# Antibody Fv design against a Devosia DUF6894 domain-containing protein

Target: MPTYYFNVRQVNGTTTNETYAAEFADDEAARQEAGVAIAEMGRDTASLVGAMEFEVVVTTMNGHEIARRWARFVADDYR

Starting Fv, numbered sequentially along each chain: VH: EVQLVESGGGLVQPKGSLKLSCAASGFLFPFYRFNWVRQAPGKGLEWVARIKSKLGGYVTYYADSVKDRFTISRDDSQSMLYLQMNNLKTEDTAMYYCVRGSTLYWGQGTSVTVSS VL: DIQMTQSPASLSASVGETVTITCRASGNLYGDLAWFQQKQGKSPQLLVYNAYILKDGVPSRFSGSGSGTQYSLKINSLQPEDFGSYYCQHDDSRSTTFGGGTKLEIK

Predicted starting complex, target first:
Amino acid sequence: MPTYYFNVRQVNGTTTNETYAAEFADDEAARQEAGVAIAEMGRDTASLVGAMEFEVVVTTMNGHEIARRWARFVADDYR
Amino acid sequence: EVQLVESGGGLVQPKGSLKLSCAASGFLFPFYRFNWVRQAPGKGLEWVARIKSKLGGYVTYYADSVKDRFTISRDDSQSMLYLQMNNLKTEDTAMYYCVRGSTLYWGQGTSVTVSS
Amino acid sequence: DIQMTQSPASLSASVGETVTITCRASGNLYGDLAWFQQKQGKSPQLLVYNAYILKDGVPSRFSGSGSGTQYSLKINSLQPEDFGSYYCQHDDSRSTTFGGGTKLEIK
Repeated sequence: MPTYYFNVRQVNGTTTNETYAAEFADDEAARQEAGVAIAEMGRDTASLVGAMEFEVVVTTMNGHEIARRWARFVADDYR
Repeated sequence: EVQLVESGGGLVQPKGSLKLSCAASGFLFPFYRFNWVRQAPGKGLEWVARIKSKLGGYVTYYADSVKDRFTISRDDSQSMLYLQMNNLKTEDTAMYYCVRGSTLYWGQGTSVTVSS
Repeated sequence: DIQMTQSPASLSASVGETVTITCRASGNLYGDLAWFQQKQGKSPQLLVYNAYILKDGVPSRFSGSGSGTQYSLKINSLQPEDFGSYYCQHDDSRSTTFGGGTKLEIK
């Protein structure tokens, strides 16, 4: 099964950036995983107040970008 | 394809210990929370423990029935989830399932029998 | 902690009938409720999540409904493969809670 690279960027006052490797049957499976994973990231790191951004970029072993997913979670309290 | 394969079950005496493993593949393991869920013979489903993802700080939670006896852990580099079970009781006899987070994919289970 | 009561505990029905299983919670679930099917000797399989959304590949004869503290799973036109046990499940940040289960048997 081919290997794909997932570059994950998180912004919540500071920026973190990590790359993860995983095997998937094809490009479409890797694209779908990026979407599911970004939703899980939001769920586990959600803040009740403020903003948080995640971006996942999926590339092949040859460096070809096949997907980009991003999400922004915003919670504001009214005063 | 998402796969979760549990192992390490077996027969153990009361007060004994056992470590269950769950090998995972087909998804970005570090991003998911995981649960152990058990089912005693002829009974319903009972949640046992949870571990949050790396970004969730690896925080753990336990059902009252297993607190201080069971420890959930994970190794993201190996895509492995674990359940260390100490001071086992007969009521811990069950099929133990590895369950992936909010999408609730389930493994096939590993059987634990606690008997004299 | 949220407690969930599932009813009925068992149910007998014939192929072709329509059945409804109910799950009641001790507090508002805000639609965060899933339904699972477990066939004898197998692990549970997701049918419905977010109270209403069918998992891909699940037949359209299954449907979820409800809000607040009361939710239902409806199975139209029962098929032989639909017999087994059904569980509702609520997931929150700390833990997972299951209903007591409903065993659906062929009449």

All structures and outcomes here were predicted computationally and judged at the interface, not measured.

## CDR-H3 and the polar contacts

Round 1 tried heavy-chain K54T/S102T, and predicted binding was essentially unchanged. T54 gave up the lysine's salt bridge to target E18, while T102 stayed against target R43 without the serine's hydrogen bonds to it and E40. These polar links apparently counted for little at this stage. The starting design remained the running best.

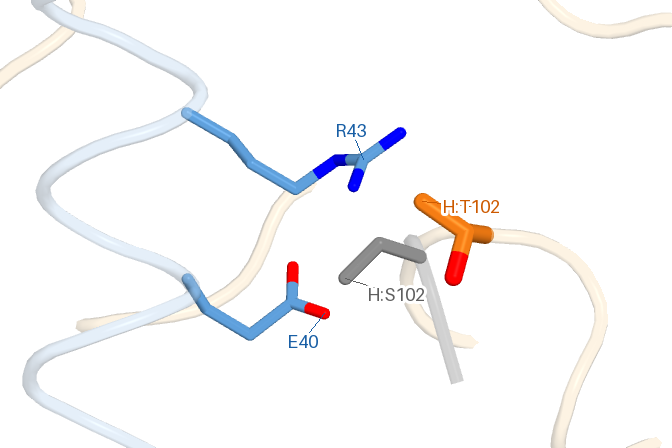
Heavy-chain S102T beside target E40 and R43, with the old side chain gray, the new one orange and target residues blue. Here and below, any dashes link polar atoms that lie close in one sampled model; the text follows the consensus of the predictions, so the two can differ.

In round 2, heavy-chain T103A/light-chain D32E also left the modelled interaction about the same and was not kept. T103 had only grazed target V36 and E40, and A103 made no lasting contact. Neither acid at light-chain 32 engaged the target.

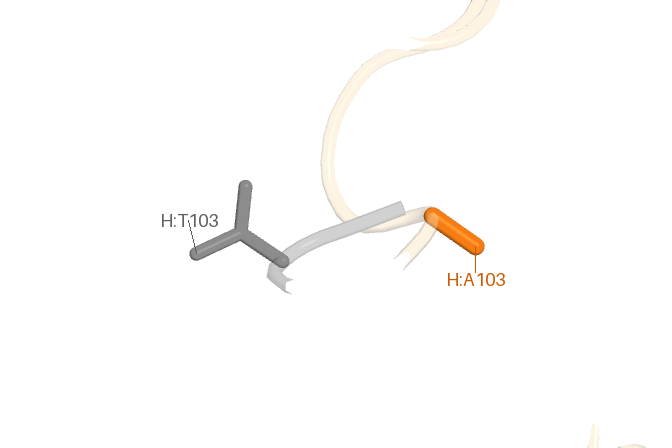
Heavy-chain T103A, with the old binder laid onto the new pose and no target residue near enough to draw.

## CDR-H1 between helix and strands

With heavy-chain L28V/R33Y, round 3 was predicted to bind better and became the running best. V28 kept the contacts with target F6 and E33, including a backbone hydrogen bond to E33, and added Y20 and F24, suggesting that a compact side chain suits this aromatic patch. Y33 still lay against target D44 but traded the salt bridge for a hydrogen bond to R43. Light-chain D32 now paired with R43, perhaps helped by the removal of a nearby positive charge. Either swap could account for the gain.

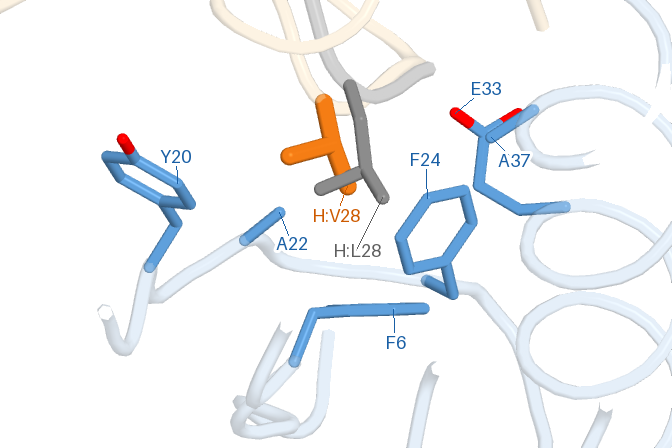
Heavy-chain L28V among target F6, Y20, A22, F24, E33 and A37.

The modelled interaction got much weaker in round 4, with heavy-chain G26H/Y32N. Y32 had stretched along the target helix over E33, V36, A37 and E40, hydrogen-bonding to E33, whereas the short asparagine only brushed E40. Losing that ring probably outweighed H26's new contacts with target M1 and E23.

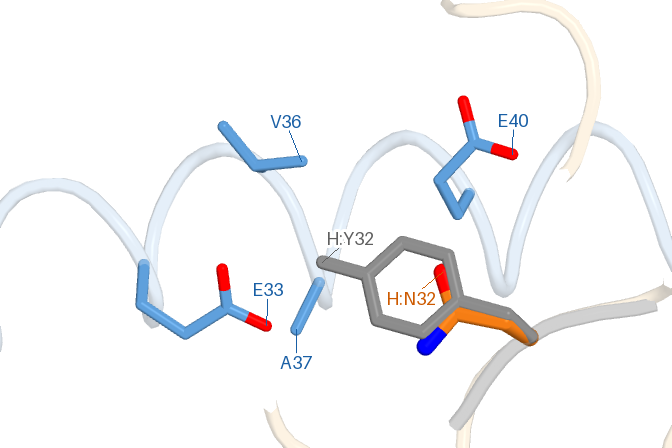
Heavy-chain Y32N near target E33, V36, A37 and E40.

Round 5 brought heavy-chain F31L/light-chain S93D, which improved predicted binding and was carried forward. L31 lost touch with target F6 but held the hydrophobic pocket of V8, Y20, A37 and M41, between strands and helix. In CDR-L3, D93 met and hydrogen-bonded to target loop residue S47, where serine had made no stable contact. The benefit may have come from pocket fit, the added bond or both.

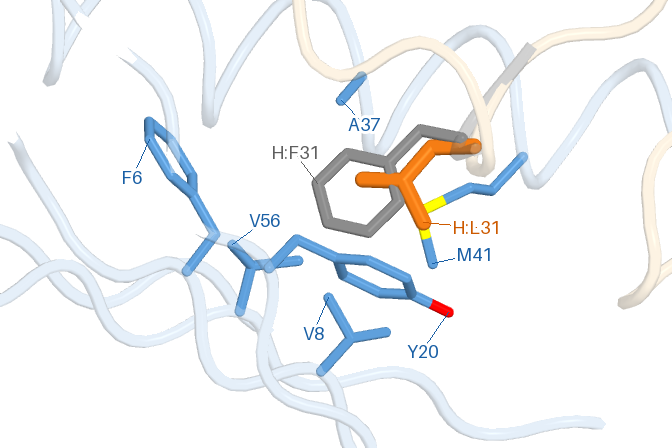
Heavy-chain F31L among target F6, V8, Y20, A37, M41 and V56.

## Around target M41 and D44

Heavy-chain S53G/G56Y, in round 6, underperformed the running best by a wide margin in silico. S53 had held target D44 through backbone and side-chain hydrogen bonds, and glycine kept neither. Y56 reached target M41, D44, T45 and M52, but heavy-chain L55 came away from M41 and F54. The bulky ring may have displaced its neighbor.

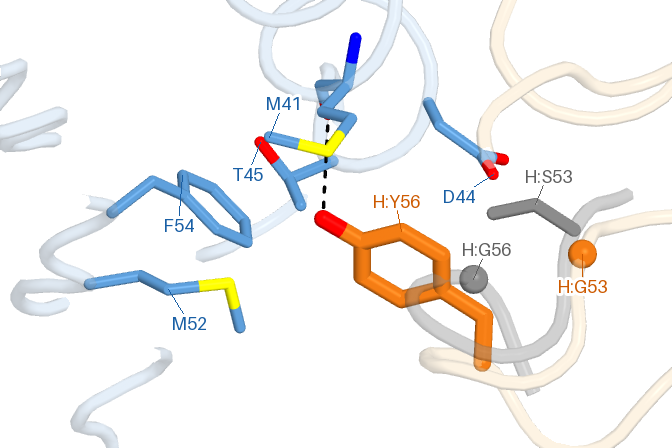
Heavy-chain S53G/G56Y with target M41, D44, T45, M52 and F54.

Round 7, heavy-chain G26A/L31V, was expected to be a weaker binder. A26 stayed at the fringe, near target E23 and F24, and V31 touched the same pocket residues as leucine. The contacts do not explain the drop, though valine may fill the pocket less fully.

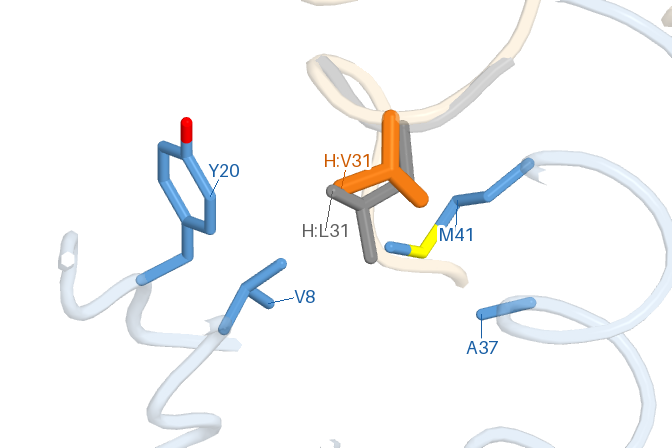
Heavy-chain L31V with target V8, Y20, A37 and M41.

Predicted binding was reduced in round 8 by heavy-chain Y33K/light-chain D32F. Replacing the ring that lay against target R43 and D44, K33 formed a salt bridge to D44 and a backbone hydrogen bond to E40. However, F32 could not keep the salt bridge to R43, and heavy-chain K52 lost hold of D44. The new charge pair apparently did not cover those losses.

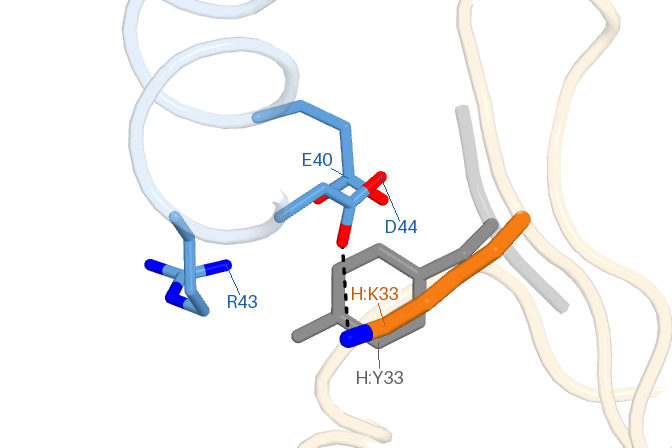
Heavy-chain Y33K beside target E40, R43 and D44.

Round 9 tested heavy-chain G26R/L31M and was predicted to bind worse. R26, like glycine, only skimmed target F24, and M31 met the same pocket residues as leucine, so the contacts offer no clear cause. Methionine's flexibility could be a cost, as could losing glycine's backbone freedom.

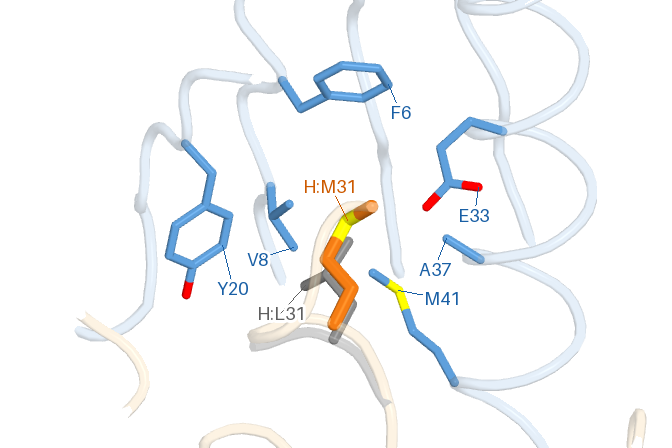
Heavy-chain L31M among target F6, V8, Y20, E33, A37 and M41.

## The target's strand face

In round 10, heavy-chain V28F/L55W made the modelled interaction far weaker. F28 exchanged target F24 for A22, and W55 added V8 and Y20 to leucine's contacts with Q10, M41 and F54. Heavy-chain L31 meanwhile lost Y20, suggesting that the larger rings crowded the surface around it.

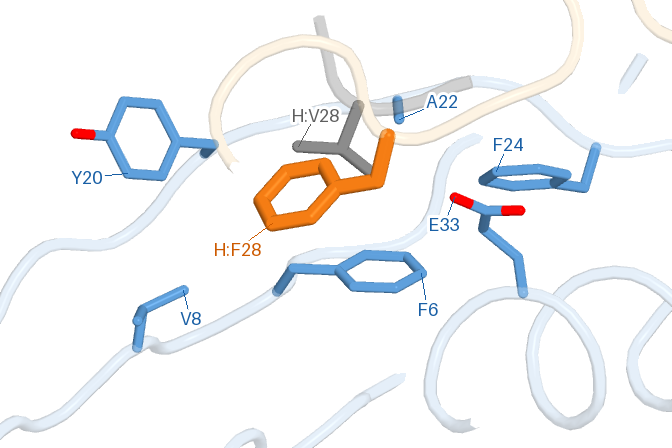
Heavy-chain V28F among target F6, V8, Y20, A22, F24 and E33.

Round 11 made the heavy-chain swaps L55Y/G56A, outperformed in silico and became the running best. Y55 kept leucine's contacts, reached target V8, and added a backbone hydrogen bond to Q10 and a hydrogen bond to Y20. Tyrosine plausibly suits this partly polar surface by offering both a ring and a hydroxyl. A56 settled against target D44, which glycine had only grazed, so it may share the credit.

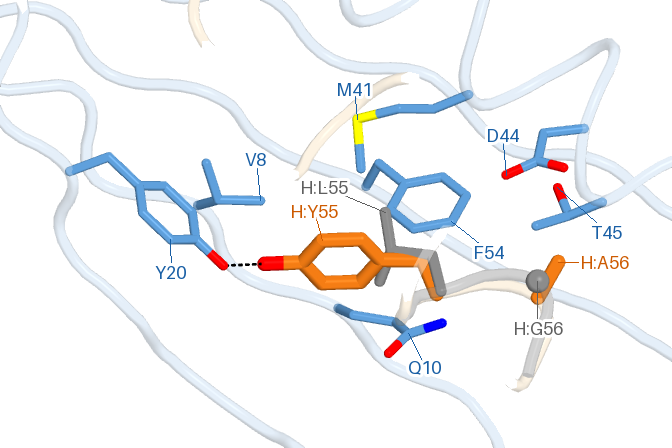
Heavy-chain L55Y/G56A with target V8, Q10, Y20, M41, D44, T45 and F54.

## The acidic face of the helix

Heavy-chain Y32W/K54R reduced predicted binding in round 12. R54 preserved the salt bridge to target E18. W32 kept a hydrogen bond to target E33 and covered V36, A37 and E40, but no longer rested against E33. The larger ring may fit less well, though these small differences do not settle the cause.

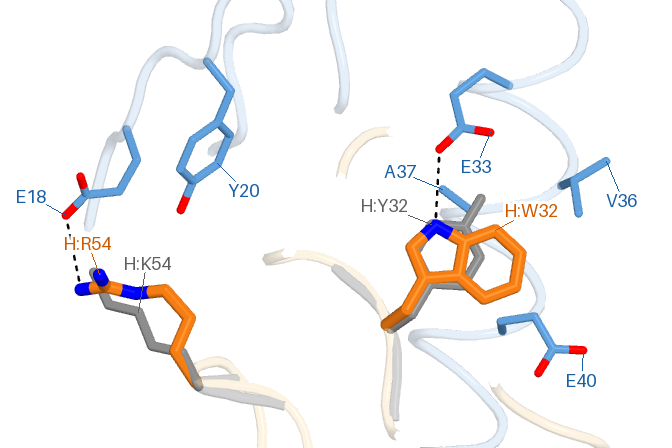
Heavy-chain Y32W/K54R with target E18, Y20, E33, V36, A37 and E40.

Round 13, heavy-chain S53P/light-chain D32N, was expected to be a much weaker binder. Proline has neither a backbone NH nor a hydroxyl, and the hydrogen bonds from position 53 to target D44 vanished. Neutral N32 lost the salt bridge to target R43. Heavy-chain V28 and Y55 also lost links to target Y20, so the disruption seems to have spread.

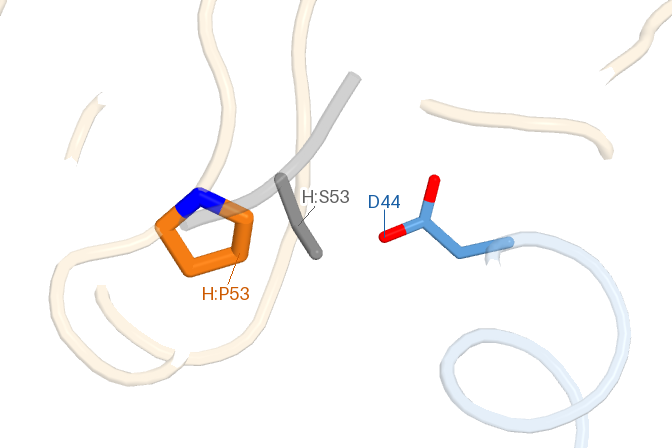
Heavy-chain S53P beside target D44.

With heavy-chain Y32V/Y33D in round 14, predicted binding fell sharply. Of the tyrosine's contacts along the target helix, V32 retained only E40. D33 replaced a ring with a negative charge close to target D44, probably repelling it. New salt bridges from heavy-chain R100 to target E33 and E40 did not rescue the design.

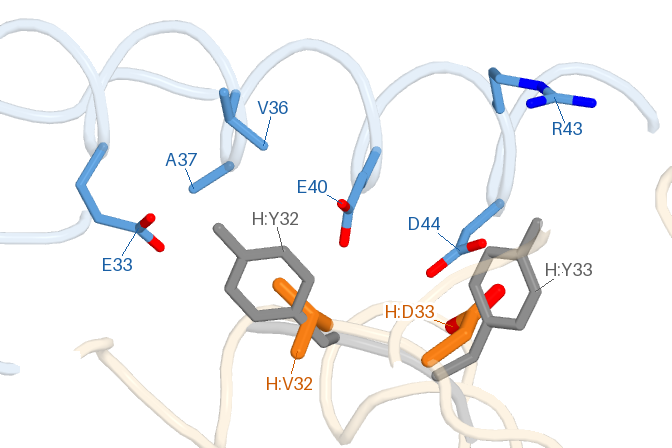
Heavy-chain Y32V/Y33D with target E33, V36, A37, E40, R43 and D44.

Round 15 introduced heavy-chain Y32E/light-chain D91S and was predicted to bind far worse. E32 gave up tyrosine's hydrogen bond and most of its helix coverage while placing an acid near target E33 and E40. S91 lost the aspartate's salt bridge to target R43. Both charge changes probably hurt.

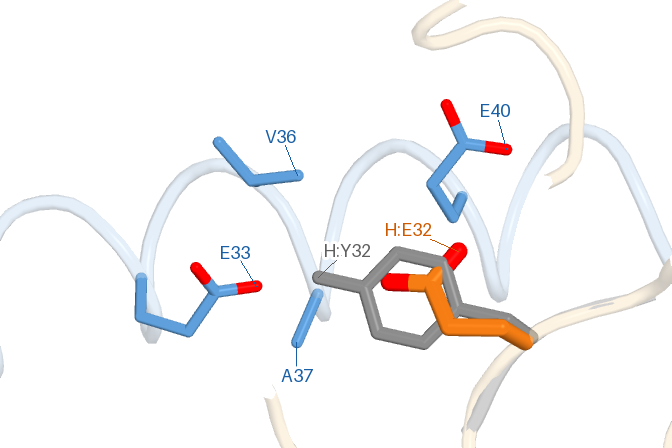
Heavy-chain Y32E near target E33, V36, A37 and E40.

## The whole interface

The best design came from round 11 and was predicted to bind far better than the start. It carried heavy-chain L28V/F31L/R33Y/L55Y/G56A and light-chain S93D.

Final sequence: VH: EVQLVESGGGLVQPKGSLKLSCAASGFVFPLYYFNWVRQAPGKGLEWVARIKSKYAGYVTYYADSVKDRFTISRDDSQSMLYLQMNNLKTEDTAMYYCVRGSTLYWGQGTSVTVSS VL: DIQMTQSPASLSASVGETVTITCRASGNLYGDLAWFQQKQGKSPQLLVYNAYILKDGVPSRFSGSGSGTQYSLKINSLQPEDFGSYYCQHDDDRSTTFGGGTKLEIK

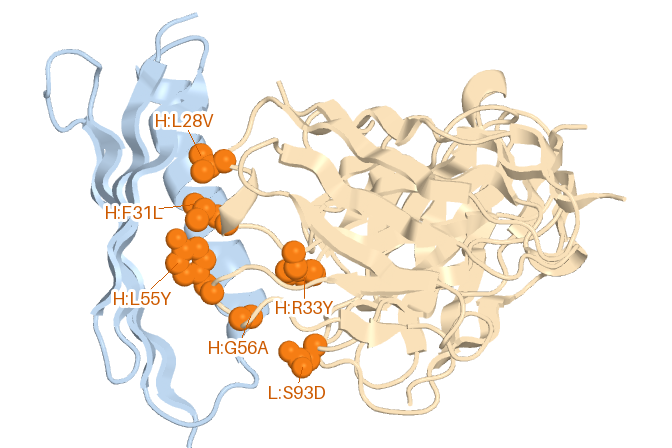
The final complex, with the target pale blue, the binder pale orange and side chains that differ from the start as orange spheres.

Swaps were always paired, so preferences at single positions are inferences. On the hydrophobic surface, the predictions favored modest branched side chains: heavy-chain V28 against target F6, Y20 and F24, and L31 between target V8, Y20, A37 and M41. Beside them, they favored heavy-chain Y55, which combined nonpolar contact with hydrogen bonds, and a small A56.

Along the helix, they favored heavy-chain Y32 across target E33 to E40, Y33 against R43 and D44, and S53 hydrogen-bonding to D44. The light chain supplied acids: D32 and D91 for target R43, and D93 for S47.

The predictions argued against acids at heavy-chain 32 or 33, any tested replacement of heavy-chain Y32 or S53, and removing the light-chain charges facing R43. Designs with phenylalanine at heavy-chain 28, tryptophan at 55, tyrosine at 56 or a replacement for G26 also fared worse, even when they touched more of the target.